A tryptophan sits on a helix at the heart of this site, offering a broad ring to pack against and an indole NH to hydrogen-bond with. It belongs to the target, a putative transcriptional regulator, and the binder facing it is an antibody Fv. All structures and binding outcomes here are computed, not measured.

The target sequence is: MNVGKSIKVALAQKGMSQVELSKRMGFTHTWVSALANKKKASTATIEALATQFDMKVSEFIGLGED

The starting antibody is: VH: QVQLVQSGAEVKKPGASVKVSCKAFGYTFTDYAIHWVRQAPGQGLEWVGWIEPYDGTTKYAQKFQGRVTMTRDTSISTAYMELSRLRSDDTAVYYCAREDERSSSNLLVVWGQGTMVTVSS VL: DIQMTQSPSSVSASVGDRVTIACRASQDVDDFLNWYQQRPGKAPQLLIYAADNLESGVPSRFSGSGSGTDFTLTINSLQPEDFATYYCQQFFLGRATFGGGTKLEIK

Folding the sequences together gives this model.
Amino acid sequence: MNVGKSIKVALAQKGMSQVELSKRMGFTHTWVSALANKKKASTATIEALATQFDMKVSEFIGLGED
Amino acid sequence: QVQLVQSGAEVKKPGASVKVSCKAFGYTFTDYAIHWVRQAPGQGLEWVGWIEPYDGTTKYAQKFQGRVTMTRDTSISTAYMELSRLRSDDTAVYYCAREDERSSSNLLVVWGQGTMVTVSS
Amino acid sequence: DIQMTQSPSSVSASVGDRVTIACRASQDVDDFLNWYQQRPGKAPQLLIYAADNLESGVPSRFSGSGSGTDFTLTINSLQPEDFATYYCQQFFLGRATFGGGTKLEIK
Repeated sequence: MNVGKSIKVALAQKGMSQVELSKRMGFTHTWVSALANKKKASTATIEALATQFDMKVSEFIGLGED
Repeated sequence: QVQLVQSGAEVKKPGASVKVSCKAFGYTFTDYAIHWVRQAPGQGLEWVGWIEPYDGTTKYAQKFQGRVTMTRDTSISTAYMELSRLRSDDTAVYYCAREDERSSSNLLVVWGQGTMVTVSS
Repeated sequence: DIQMTQSPSSVSASVGDRVTIACRASQDVDDFLNWYQQRPGKAPQLLIYAADNLESGVPSRFSGSGSGTDFTLTINSLQPEDFATYYCQQFFLGRATFGGGTKLEIK
């Protein structure tokens, strides 16, 4: 599981920037940048991200797998 | 050289509003979020919210939703926090603090000197 | 909002002592947990970020540990300047919450 990679791949697939994601989630852009560099996150974080990308949790996690 | 300078102390009656300013020096104002944190006399720190100066996006603690408004004027590198319908338990020192570039968490590294707001009946 | 419970609320200790301060989150915050020191009449200062990273210029007698919901700040061999109030702070999911603080007083 690589949450940071999942975020980067999902952003690319949706044509969305980290700034746009930060606005959608109600985060500062530095917080989103920090998350994009992490391998792990809590289930609450993963669910929130999957929701923002309109994905199932399994689909979102799968984006960051090699 | 990075510095946040806040406006002076305020004394207000219950029901009034207060607007505190926070002027930034020594860095590009629009690059970092400004947080507001308050501390009642003898009490702990309480987060009020943040503003992203580049577009004015805000987030407020649930307790303050509907009473707080955070704004900024990028032409003078200044953030503002306005708190309305003041109550005596709003008496506190209000700090502004800048988020740090180390994006592993929201680090509040640069703090203003604080602004005492006293609400007395 | 995520609640942060900090204990103890105060502690009396002597120079040279080791002090441990605990912080518990009401839900998993990963390592999004910072520690601040506040001396009387001053703004808070960052000590520890991301649970266990020492801020630049902070003495090595300070250390942080924990992840998820349970976090600890340890001060080894207390110095006179360490008598202050300490706060934990989480910033998970775009909202910050501080613990209630721990006042460290000279015995």

Numbering runs sequentially along each chain, not by an antibody scheme. Binder residues are marked VH or VL, and unmarked residues belong to the target. At the start, VH covers the G26 to T28 loop and the beginning of the following helix, while VL aromatics gather around W31. Each mutant is compared with the incumbent, the best design so far, and its swaps are kept only if it does better.

In silico, the affinity of the VH D31S/E99T mutant declines relative to the starting design. VH D31 only grazes H29, but VH E99, in CDR-H3, hydrogen-bonds to T28 and T30. A shorter, neutral threonine may fail to reach them, although the mutant cannot be placed reliably and neither swap can be blamed alone.

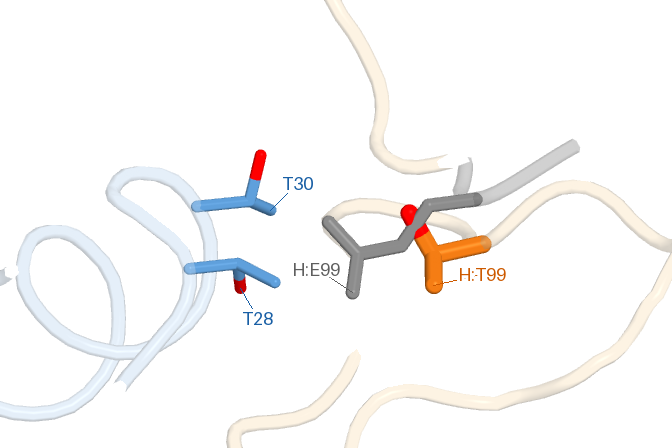
VH E99T is shown near T28 and T30, with the old side chain gray, the new one orange and target residues blue. Throughout, dashed lines are the polar contacts of just the one model drawn; the description keeps to bonds found in a majority of the models.

If VH D55P were made, binding would probably be compromised. This CDR-H2 aspartate forms a salt bridge with K23. Proline removes the charge and constrains the backbone, and either could explain the loss, since the new geometry is uncertain.

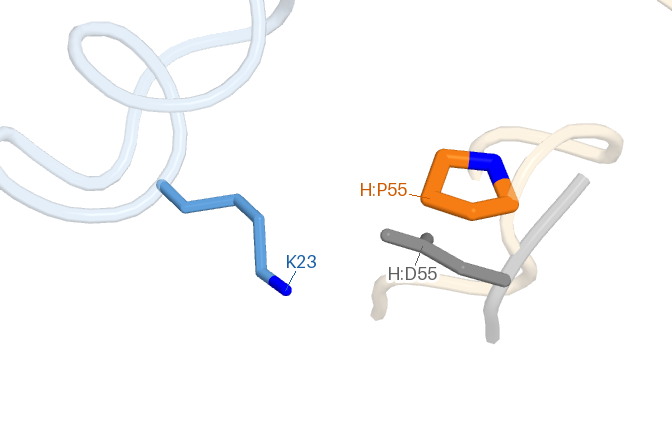
VH D55P is shown beside target K23.

With VL L93V, predicted binding stays about where it was. The leucine, in CDR-L3, rests against F27. Valine is smaller but still hydrophobic, which may suffice, though its contacts cannot be assigned with confidence. Leucine stays.

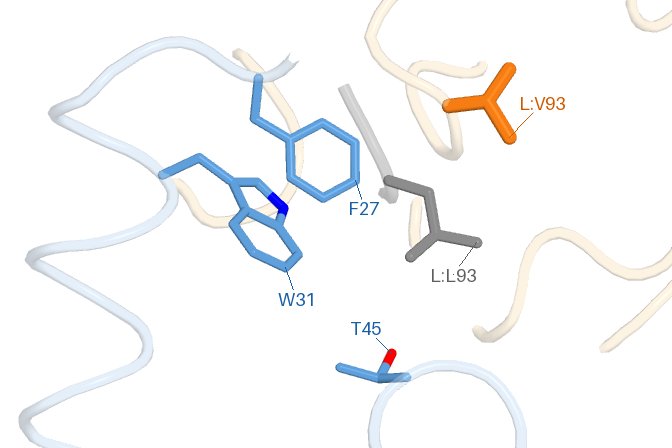
VL L93V appears with target F27, W31 and T45.

Were the binder to take on VL F32K, the expected result would be a loss of binding. The CDR-L1 phenylalanine lies against W31 and K38. No dependable pose emerges for the mutant, but lysine presumably gives up ring packing while bringing a positive charge near another.

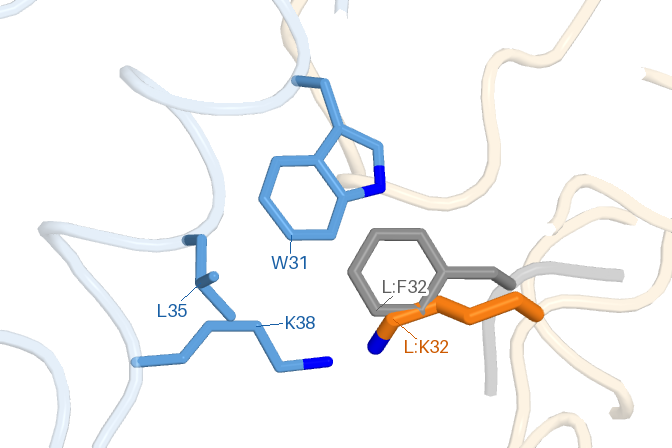
VL F32K appears with target W31, L35 and K38.

The computed affinity of VH S104I/VL G94I falls below the incumbent's. The serine lightly brushes A34, as the glycine does G26 and F27. Two bulky, branched side chains might crowd the interface or distort their loops, but without a trustworthy structure or single swaps the cause stays open.

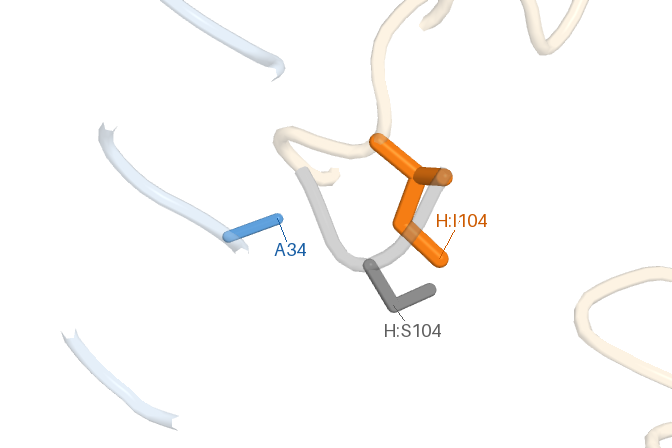
VH S104I is shown near target A34, with the mutant laid onto the earlier design's pose.

Making VH D100R would probably weaken binding. The aspartate has only marginal contact with T30, and the arginine's placement is unresolved, so contacts do not explain the loss. The starting design remains the incumbent.

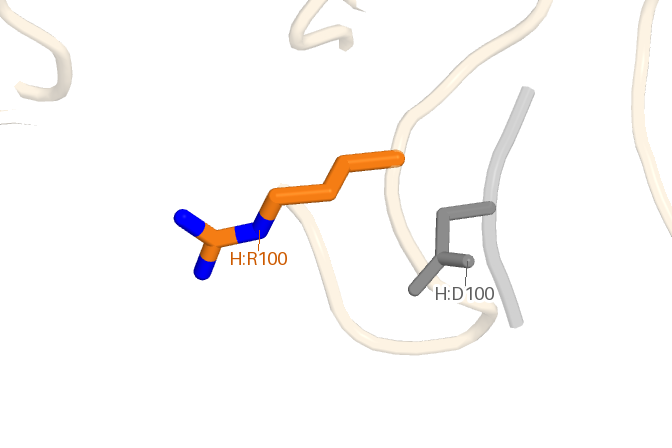
VH D100R is shown with no target residue close enough to draw.

When it comes to VH N106T, modelled binding gets better, and this mutant becomes the incumbent. The CDR-H3 asparagine hydrogen-bonds to T28 and leans on W31; threonine gives up that bond and packs against both T30 and W31. Nearby, VH E101 gains a hydrogen bond to the A34 backbone, VH S104 meets N37 and VL L93 meets W31, while VH E99 loses its bond to T30. The compact side chain seems to let the loop settle along the helix, a fit that may be worth more than the lost bonds.

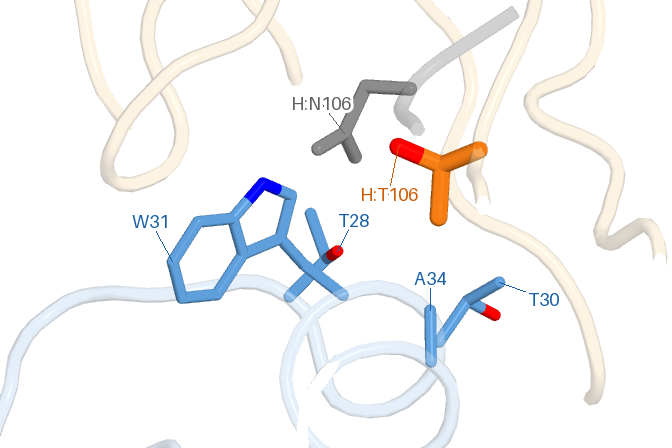
VH N106T is shown among target T28, T30, W31 and A34.

Were this incumbent to take on VH Y32F, the prediction is essentially no change in binding. Tyrosine skims H29 and T30, and phenylalanine skims only T30. The hydroxyl apparently matters little, and the swap is dropped.

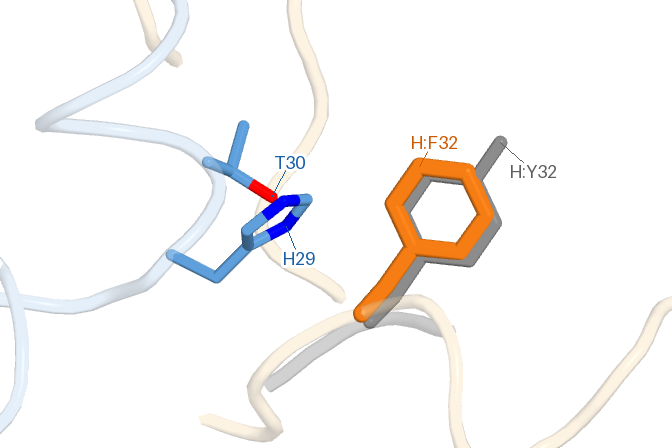
VH Y32F appears beside target H29 and T30.

In silico, the affinity of VL F32L drops far below the incumbent's. The phenylalanine's packing against W31 and K38 gives way to a complex too uncertain to interpret. Leucine is hydrophobic and uncharged, so charge repulsion cannot account for both losses at this position. The likelier common cause is removal of the flat aromatic ring.

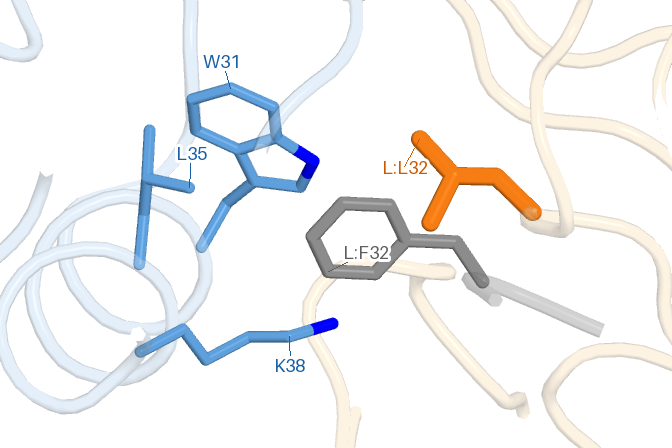
VL F32L is shown with target W31, L35 and K38.

If VH S105G/VL G94A were made, binding would probably be little affected. VH position 105 grazes A34 either way, while the new alanine turns glancing contacts with F27 and W31 into packing. VL F92 gains packing against T45, and VH E99 loses it against T30. The changes may offset one another, and neither swap is kept.

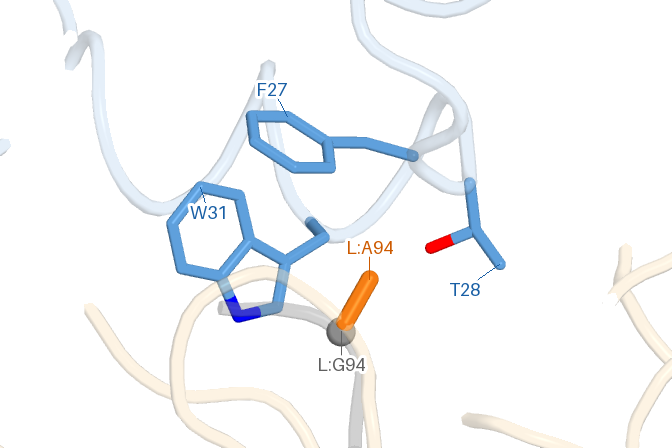
VL G94A appears with target F27, T28 and W31.

With VH D31K, computed binding holds roughly level, so aspartate stays. A backbone hydrogen bond to H29 gives way to faint contact with H29 and T30, and VL F92 again picks up T45. Tolerance of a charge reversal suggests that charge matters little here.

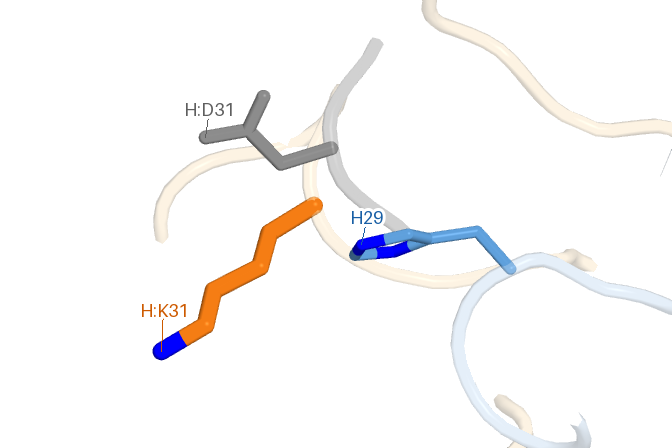
VH D31K is shown beside target H29.

Were the binder to take on VH S104H, the predicted result would be improved binding, and the swap is carried forward. Serine touches N37 and K38 and makes a backbone hydrogen bond to K38. Histidine retains both packing partners without the bond. Its ring may cover the end of the helix more fully while remaining polar, unlike the isoleucine tried earlier in a pair.

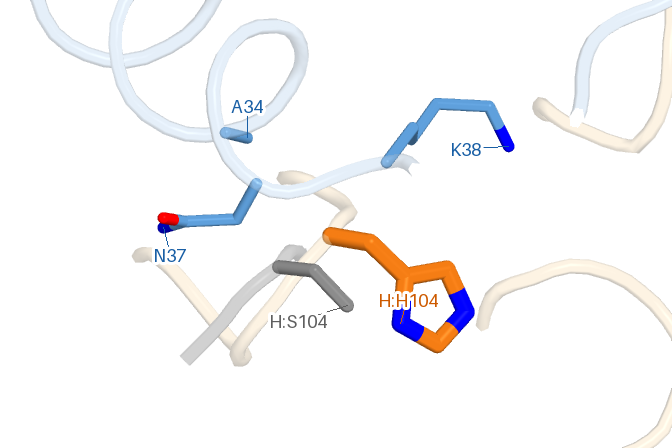
VH S104H appears with target A34, N37 and K38.

The modelled affinity of VH E101L/VL L93M improves over the incumbent's, and both swaps are kept. The glutamate lies along T30, S33 and A34, hydrogen-bonding to S33 and the A34 backbone; leucine simply packs against T30 and A34. At VL position 93, methionine preserves the contacts with F27, W31 and A48. Elsewhere, VL D30 gains a salt bridge to K38 and VL F32 reaches L35. Leucine may suit the methyl groups of T30 and A34, and flexible methionine the aromatic rings, but the credit cannot be divided.

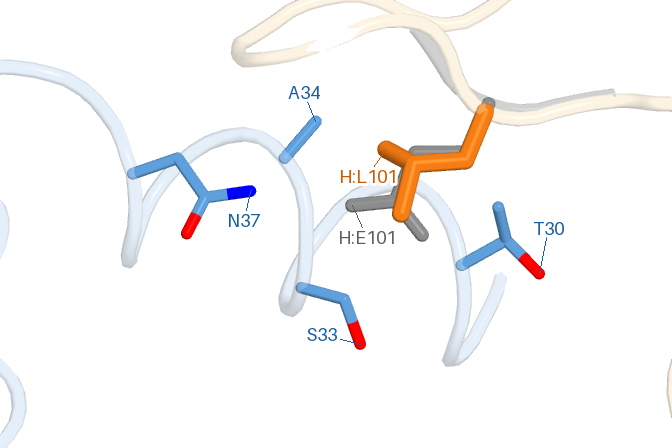
VH E101L is shown with target T30, S33, A34 and N37.

If VL F92Y were made, binding would probably be improved, so this mutant takes over. Phenylalanine contacts A44 and T45. Tyrosine packs against W31 and hydrogen-bonds to both the backbone and side chain of T45, although VL M93 loses touch with A48. The added hydroxyl plausibly anchors the ring to a polar partner that phenylalanine can only lean on.

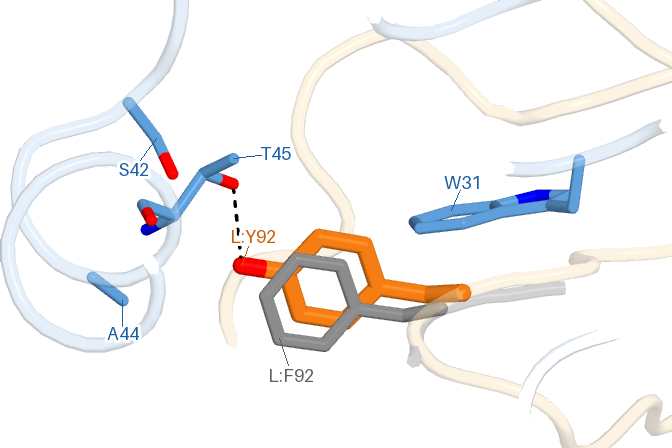
VL F92Y appears among target W31, S42, A44 and T45.

As for VH D55E, predicted binding scarcely moves, and the incumbent stands. Glutamate keeps the K23 salt bridge and adds packing there, and VH E99 regains packing against T30. In exchange, VH D31 loses its backbone bond to H29 and VH Y54 its contact with V19. Set beside the proline result, this suggests that an acid of either length serves.

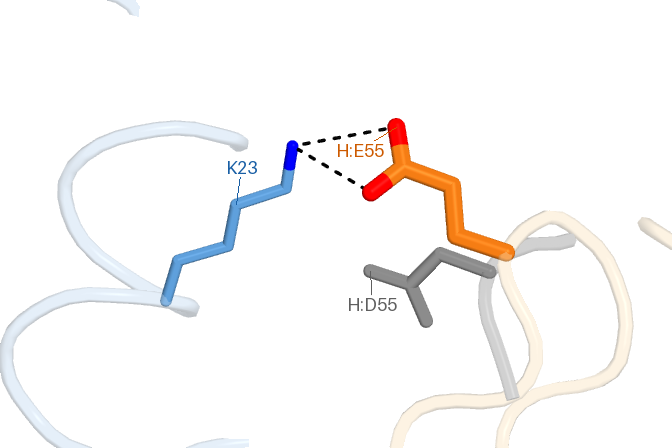
VH D55E is shown beside target K23.

Were the binder to take on VH E99Y, the expected result would be a large loss of binding. The glutamate sits against T28 and hydrogen-bonds to it, whereas the mutant yields no reliable arrangement. Tyrosine may be too bulky here. Together with the earlier pair containing threonine, the result hints that glutamate's reach and carboxylate are hard to replace.

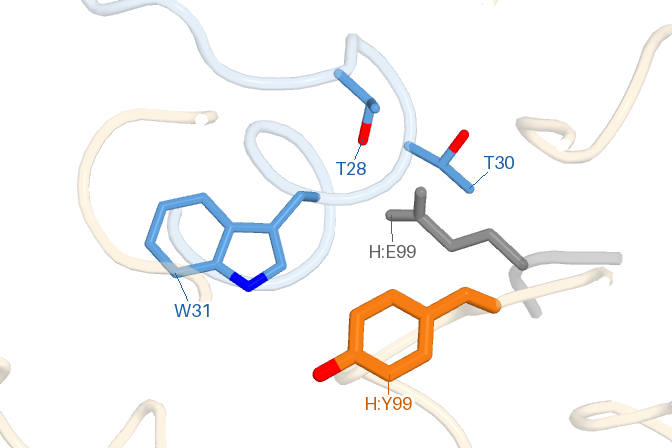
VH E99Y appears with target T28, T30 and W31.

In silico, the affinity of VH Y54S/VL N53D rises above the incumbent's, and both swaps are kept. The tyrosine rests on V19 and H29, whereas serine merely brushes H29, and VH D31 loses its backbone bond to that histidine. VL position 53 makes no persistent target contact before or after. The contacts do not explain the gain, and neither swap is tested alone.

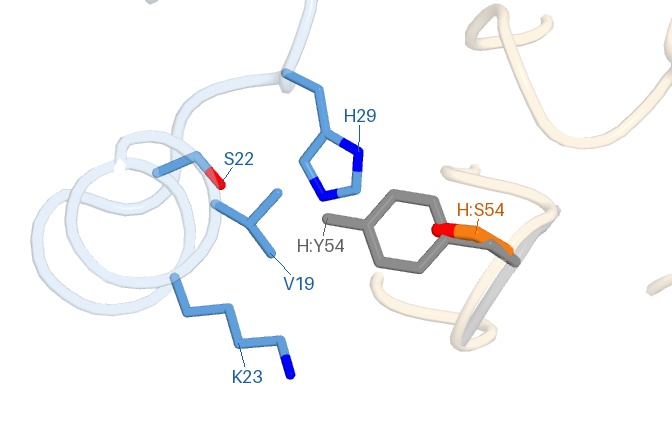
VH Y54S is shown with target V19, S22, K23 and H29.

This mutant is the best design overall, carrying VH Y54S/E101L/S104H/N106T and VL N53D/F92Y/L93M. Its interface is modelled with confidence, and it is predicted to bind far better than the starting antibody.

Its sequence is: VH: QVQLVQSGAEVKKPGASVKVSCKAFGYTFTDYAIHWVRQAPGQGLEWVGWIEPSDGTTKYAQKFQGRVTMTRDTSISTAYMELSRLRSDDTAVYYCAREDLRSHSTLLVVWGQGTMVTVSS VL: DIQMTQSPSSVSASVGDRVTIACRASQDVDDFLNWYQQRPGKAPQLLIYAADDLESGVPSRFSGSGSGTDFTLTINSLQPEDFATYYCQQFYMGRATFGGGTKLEIK

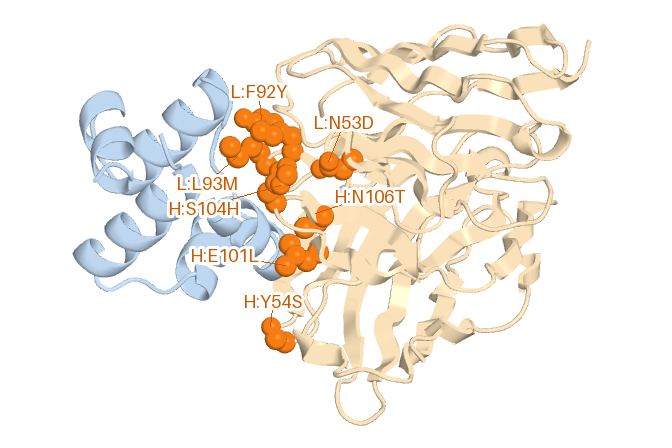
The whole final complex is shown with the target pale blue, the binder pale orange and the side chains that differ from the start as orange spheres.

The predictions favor a binder that surrounds W31. That means an aromatic ring at VL F32, packing and a backbone hydrogen bond from VL F91, a tyrosine at VL position 92 that also bonds to T45, a hydrophobic side chain at VL position 93 and a compact threonine at VH position 106. Around the G26 to T28 loop, the models retain packing from VH A33 and VH W50, with hydrogen bonds from VH K59 to G26, VH E99 to T28 and VH E52 to H29. Along the helix they favor histidine at VH position 104 and, as part of a pair, leucine at VH position 101. Acids meet the flanking lysines, VH D55 at K23 and both VL D30 and VL D31 at K38.

The predictions most strongly disfavor trading the VL F32 ring for leucine or VH E99 for tyrosine. They also argue against lysine at VL position 32, proline at VH position 55, arginine at VH position 100 and paired isoleucines at VH position 104 and VL position 94. Several favored mutants give up a hydrogen bond, so close fit along the W31 helix appears to matter more than preserving every polar contact.